The starting design is a nanobody against hydroxymyristoyl-ACP dehydratase from Thiodictyon. Its CDR3 loop runs alongside a strand near the target's N-terminus, while CDR1, CDR2 and the framework touch the surrounding surface.

Target sequence: MSGAGGFVIPGRHPALAGHFPNLPVVPGSLILEQVLAAWDGPFYALAFAKFHAPLSPNEPVQVRFEPPAGGAARADGLVAFRCLRANELICSGLIRVAPAQ

Starting nanobody: QVQLQESGGGLVQPGGSLRLSCAASGSVSSIFAMGWYRQAPGKQREQVATITVSGSTNYADSVKGRFTISRDNAKNTVYLQMNSLKPEDTAVYYCNAYTLRGNVYRSGSWGQGTQVTVSS

Predicted complex (target, then binder):
């Protein structure tokens, strides 16, 4: 299977500020922690991340990993990731998972 | 540990209907949400629909209005009612559960999948 994972941040997660009635937005750093947790392998660096939409607690998220466009990602040790809420893109980016060749 | 068993796949003509079932067993109290995913040959697995224990649902745009996810809490079973099926819906359909791991629910329990083929 492609390197997919999934997560849900509960409203009671310790990293969330504020009360549940305020419907806090999940911090981008917490989303990135889940991306790294879903990656089954070494991690060297986050190259970049872009956040396309806010994520609320209790919303299931799918994490997908794929080579970057152009096919050079494995030679550079880069892997693309996308986080999807019901197939809506909420964030994307690149992580370095191996030294460049 | 949560075990999932899918059933209900088959061969159907375009415009037809199927109902998939996913029965959960084991540590079912740890489940926050369950979902249906599908994988066509040569493609990555994609989310089709999810339902939380509170009954909140989400659907992929490609299936909205045609597919309905539901759950029977007494049986720890979720269903996917698939209507107005199209050839593009042909895939292996997988059930997944989001279970508590530390402070986060994570998908990590998958069924073996059930084949849905929409073909004349």
């Amino acid at each position: 299977m492609s390197g997919a994972g999934g997560f849900v941040i509960p409203g009671r997660h310790p990293a969330l500020a504020g009360h549940f009635p305020n419907l806090p937005v999940v911090p981008g750093s917490l989303i990135l922690e889940q991306v790294l947790a879903a990656w089954d392998g070494p991690f060297y660096a986050l190259a970049f991340a872009k956040f396309h939409a806010p994520l609320s607690p209790n919303e299931p998220v799918q994490v997908r990993f794929e080579p970057p466009a152009g096919g050079a990602a494995r030679a550079d040790g880069l892997v693309a990731f996308r986080c999807l809420r019901a197939n809506e893109l909420i964030c994307s980016g690149l992580i370095r998972v191996a030294p460049a060749q | 540990q949560v075990q999932l068993q899918e059933s209900g796949g088959g061969l159907v003509q375009p415009g037809g209907s199927l109902r998939l079932s996913c029965a959960a067993s084991g540590s079912v109290s740890s489940i926050f949400a369950m979902g249906w995913y599908r994988q066509a040959p040569g493609k990555q697995r994609e989310q089709v629909a999810t339902i939380t224990v509170s009954g909140s649902t989400n659907y992929a745009d490609s299936v909205k209005g045609r597919f309905t996810i539901s759950r029977d809490n007494a049986k720890n079973t979720v269903y996917l009612q698939m209507n107005s099926l199209k050839p593009e819906d042909t895939a292996v359909y997988y059930c997944n559960a989001y279970t508590l791991r530390g402070n986060v629910y994570r998908s990590g329990s998958w069924g073996q999948g059930t084949q849905v083929t929409v073909s004349s």

Residues are numbered sequentially along each chain, not by an antibody scheme. All structures and binding outcomes here are computational estimates, and none has been measured.

In CDR3, Tyr105 and Ser107 pair backbone to backbone with target Val8 and Gly6. Tyr98, and Phe32 from CDR1, also rest on target Val8. Each mutant is compared with the parent, the best design so far.

## Tyr105 to Trp

Besides its backbone pairing, the nanobody's Tyr105 packs against target Val8 and Pro10. With Trp here, predicted binding is much weaker. The mutant has no reliable pose, perhaps because the larger ring cannot fit beside the paired strands.

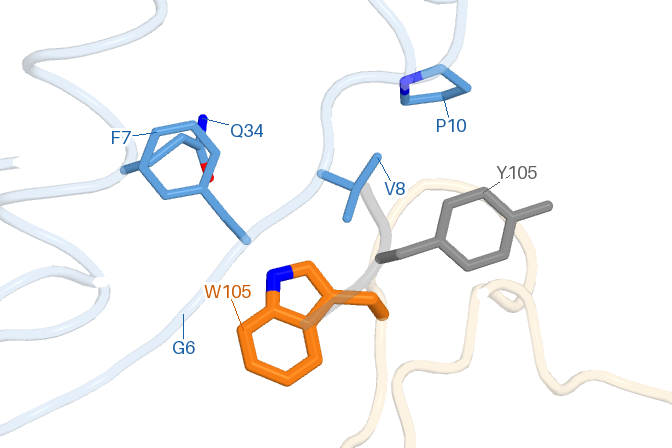
Tyr105 to Trp, overlaid on the parent's pose near target Val8 and Pro10, with the old side chain gray, the new one orange and target residues blue. In every panel, a dashed line is a polar contact in that particular model; the discussion ignores those that don't recur across predictions.

## Tyr59 to Asp

Tyr59, in CDR2, has no steady contact with the target. The Asp mutant outperforms in silico and becomes the parent. Asp59 only grazes target Asn87, but the binder's Asp61 gains a hydrogen bond to that residue, while framework contacts with target Arg64 and Met1 disappear. The benefit may come from a small shift in how the nanobody sits.

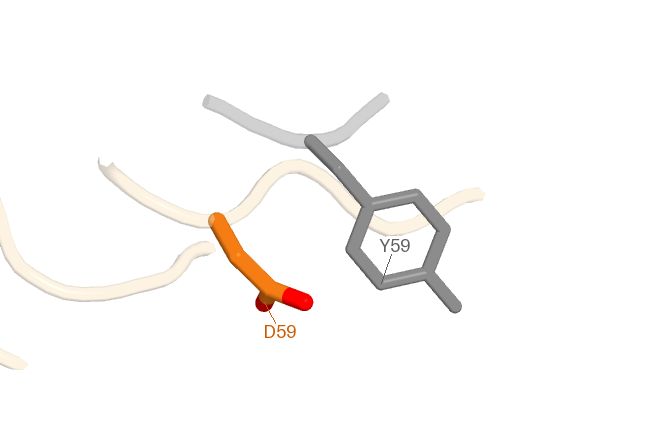
Tyr59 to Asp, with no target residue close enough to draw.

## Tyr98 to Leu and Leu100 to Ile

Tyr98 lies across target Gly6, Phe7, Val8 and Pro60, whereas Leu100 just brushes target Arg12. The calculation strongly disfavors this pair. No dependable pose emerges. Losing the broad aromatic ring is the likelier cause, though the mutations are not separated.

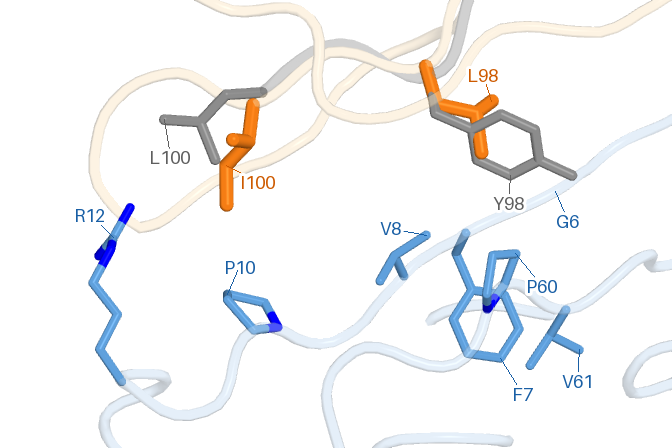
Tyr98 to Leu and Leu100 to Ile, overlaid on the parent's pose near target Val8, Arg12 and Pro60.

## Asn58 to Val and Asn103 to Leu

The binder's Asn58 touches target Ala86, and Asn103 sits against target His13 and Pro14. Predicted binding is about the same, so the parent stays. Both hydrophobic replacements keep those partners, while Asp61 loses its hydrogen bond to target Asn87. Either mutation could be masking the other's effect.

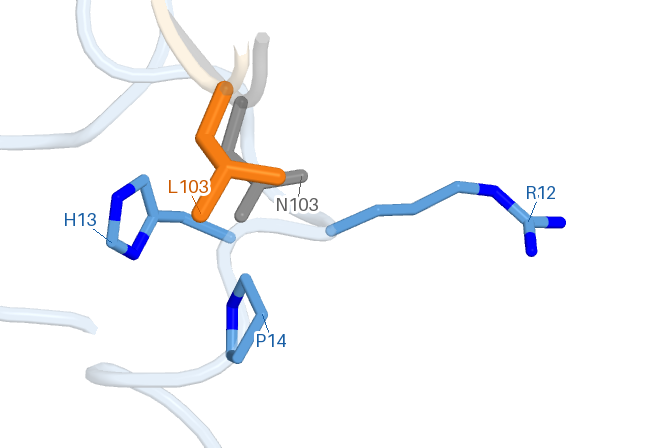
Asn103 to Leu beside target His13 and Pro14.

## Tyr105 to Phe and Ser107 to Phe

Tyr105 covers target Val8 and Pro10, and Ser107 packs against and hydrogen-bonds to target Gly6. This mutant underperforms badly in silico. It finds no convincing pose, which could reflect the missing tyrosine hydroxyl, a bulky ring at 107, or both.

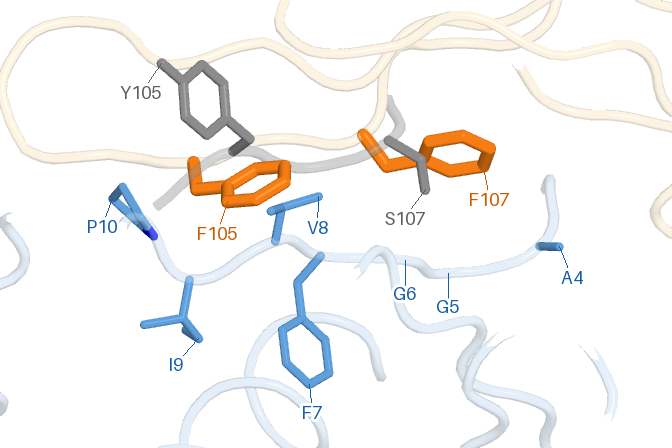
Tyr105 to Phe and Ser107 to Phe, overlaid on the parent's pose along target Gly6 to Pro10.

## Asn103 to Leu

Asn103, which meets target His13 and Pro14, now changes alone. Predicted binding is weaker. Leu keeps the same neighbors, and the bond from Asp61 to target Asn87 is again lost. Extra hydrophobicity here seems insufficient by itself, and Val58 may have compensated earlier.

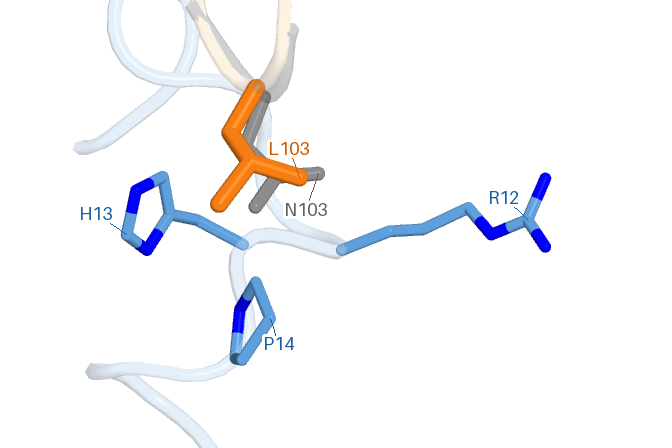
Asn103 to Leu near target Arg12, His13 and Pro14.

## Tyr98 to Glu

Glu replaces the ring that spans target Gly6, Phe7, Val8 and Pro60. The mutant is heavily disfavored by the calculation. Its placement is uncertain, plausibly because a charged side chain suits this nonpolar patch poorly and covers less of it.

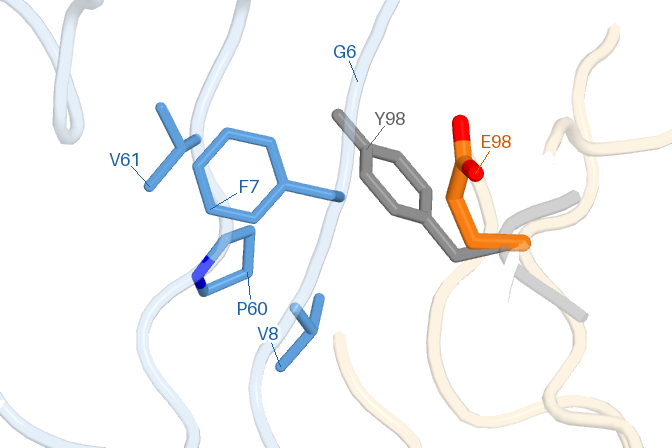
Tyr98 to Glu, overlaid on the parent's pose near target Phe7, Val8 and Pro60.

## Phe32 to Leu

Phe32 reaches from CDR1 to target Val8 and Asn58. Predicted binding is far weaker with Leu. It still touches Val8 but misses the target's Asn58, and the binder's own Asn58 leaves target Ala86. Hydrophobicity alone apparently cannot replace the ring's reach.

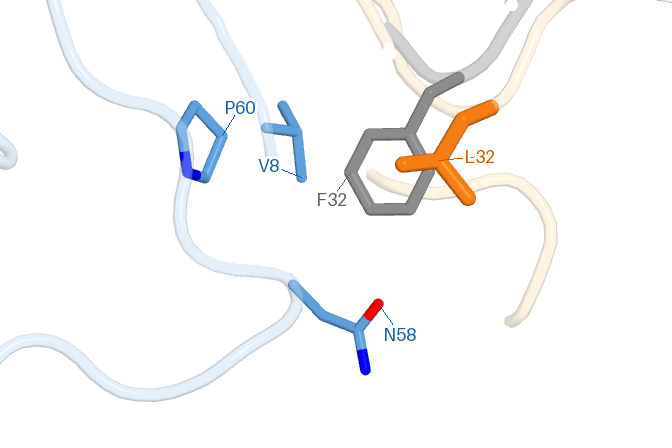
Phe32 to Leu near target Val8, Asn58 and Pro60.

## Phe32 to Gln

The same ring, resting on target Val8 and Asn58, gives way to a polar amide. In silico, the mutant falls far below the parent. Gln32 makes no lasting contact, and CDR2 loses interactions with target Ala86 and Asn87. New framework hydrogen bonds to target Arg64 and Asn87 do not appear to compensate.

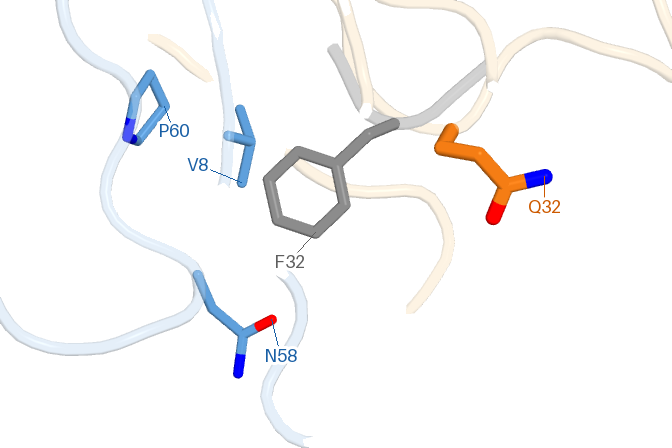
Phe32 to Gln near target Val8, Asn58 and Pro60.

## Phe32 to Pro and Asn103 to Asp

These mutations alter the side chains on target Val8 and Asn58 (Phe32) and on target His13 and Pro14 (Asn103). Together they make predicted binding much weaker. Asp103 keeps its partners, but Pro32 has no steady contact and Tyr98 slips off target Pro60. The other Phe32 mutants suggest that losing the ring could suffice, leaving the effect of Asp103 unknown.

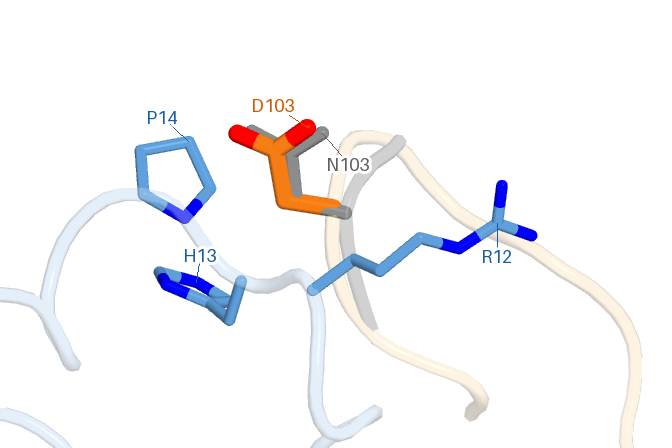
Asn103 to Asp beside target His13 and Pro14.

## Arg106 to Glu

Arg106 hydrogen-bonds to Gln34 on a target helix. The charge reversal underperforms by a wide margin in silico. No trustworthy pose remains. A negative charge may be unwelcome here, although the contacts do not show why.

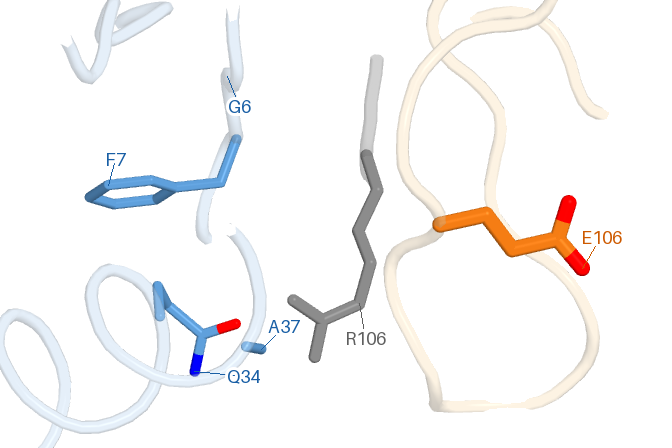
Arg106 to Glu, overlaid on the parent's pose near target Phe7, Gln34 and Ala37.

## Gly102 to His

Gly102 sits in CDR3 without steadily touching the target. The calculation disfavors His. It adds no contact, and neighboring Asn103 loses target His13. Glycine may allow a loop shape that larger residues strain.

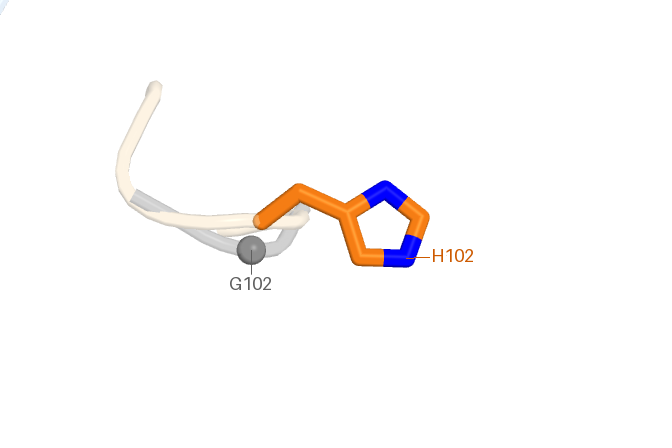
Gly102 to His, with no target residue near enough to show.

## Thr50 to Val and Asn103 to Leu

Thr50, in CDR2, has no stable target contact, while Asn103 lies on target His13 and Pro14. Predicted binding is stronger, and both mutations pass into the new parent. Leu103 keeps those partners and Val50 stays clear of the target, but the binder's Thr52 now packs on target Pro60. Since Leu103 alone underperformed, Val50 seems to make the difference in this pairing, perhaps by repositioning CDR2.

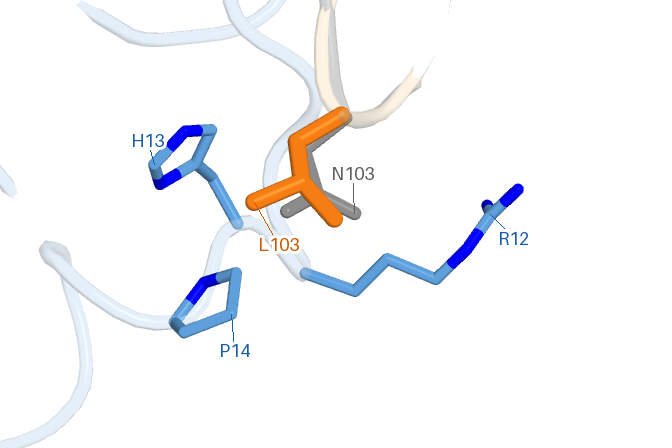
Asn103 to Leu against target His13 and Pro14.

## Asp59 to Thr and Arg106 to Leu

In this parent, Asp59 bonds through its backbone to target Asn87, and Arg106 bonds to target Gln34. The calculation finds little difference, and neither mutation is kept. Thr59 preserves the backbone bond, while Leu106 only skims target Gly6, Phe7 and Gln34. Arginine's hydrogen bond thus looks dispensable in this combination, hinting that the trouble with Glu106 was its charge.

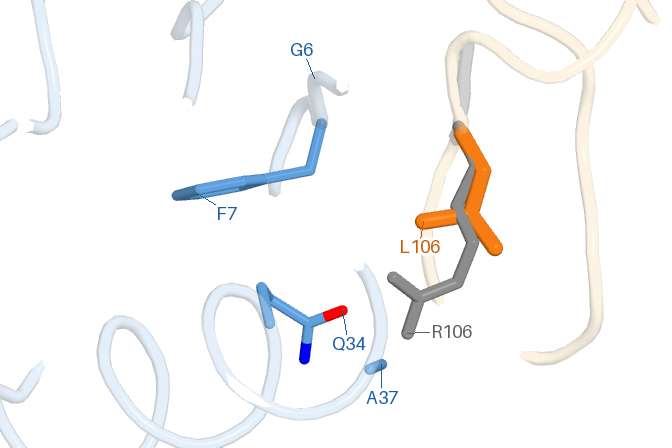
Arg106 to Leu near target Gly6, Phe7 and Gln34.

## Ser107 to Leu

Ser107 pairs with the backbone of target Gly6, packs against it and makes a further hydrogen bond to it. The Leu mutant is favored by the calculation and becomes the parent. It gives up the extra bond, keeps the pairing and extends onto target Gly5. Phe32 also reaches target Pro60 and Tyr98 bonds to the backbone of target Val61, though Asp61 leaves target Asn87. Glycines leave the backbone exposed, and Leu probably covers it better.

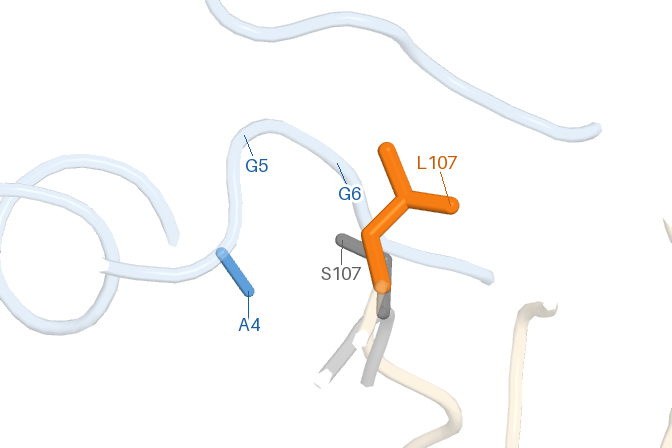
Ser107 to Leu beside target Ala4, Gly5 and Gly6.

## Tyr105 to Gln

Tyr105 still pairs with target Val8 and packs on both Val8 and Pro10. Predicted binding is much weaker with Gln. The backbone bond and Val8 contact survive, but the Pro10 contact does not, suggesting that strand pairing needs support from a well-fitted ring.

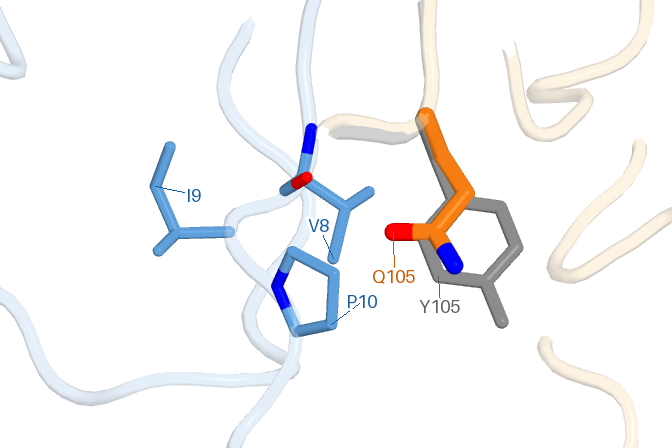
Tyr105 to Gln beside target Val8, Ile9 and Pro10.

## The final design

The best design carries Thr50 to Val, Tyr59 to Asp, Asn103 to Leu and Ser107 to Leu. Its predicted binding is much stronger than the starting design's, and its interface is modelled with confidence.

Final nanobody: QVQLQESGGGLVQPGGSLRLSCAASGSVSSIFAMGWYRQAPGKQREQVAVITVSGSTNDADSVKGRFTISRDNAKNTVYLQMNSLKPEDTAVYYCNAYTLRGLVYRLGSWGQGTQVTVSS

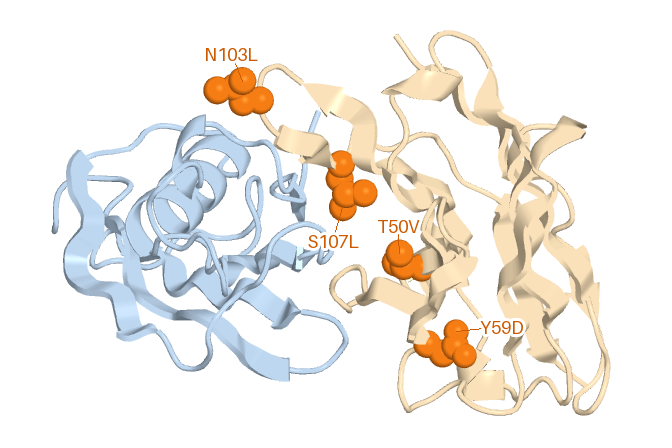
The final complex, with the target pale blue, the binder pale orange and side chains that differ from the start as orange spheres.

## What this target wants

The predictions favor a CDR3 that pairs with the target's backbone at Gly6 and Val8, surrounded by nonpolar packing. On the binder, they favor aromatic Phe32 and Tyr98 over target Val8 and Pro60, Tyr105 against target Pro10, and aliphatic Leu107 over target Gly5 and Gly6. Val104, never varied, rests on target Ile9 and Gln34.

At the edges, Asp outperforms Tyr at binder position 59, and Leu103 is favored only alongside Val50. The calculations argue against replacing the rings at 32, 98 or 105, enlarging Gly102, or placing a negative charge at 98 or 106.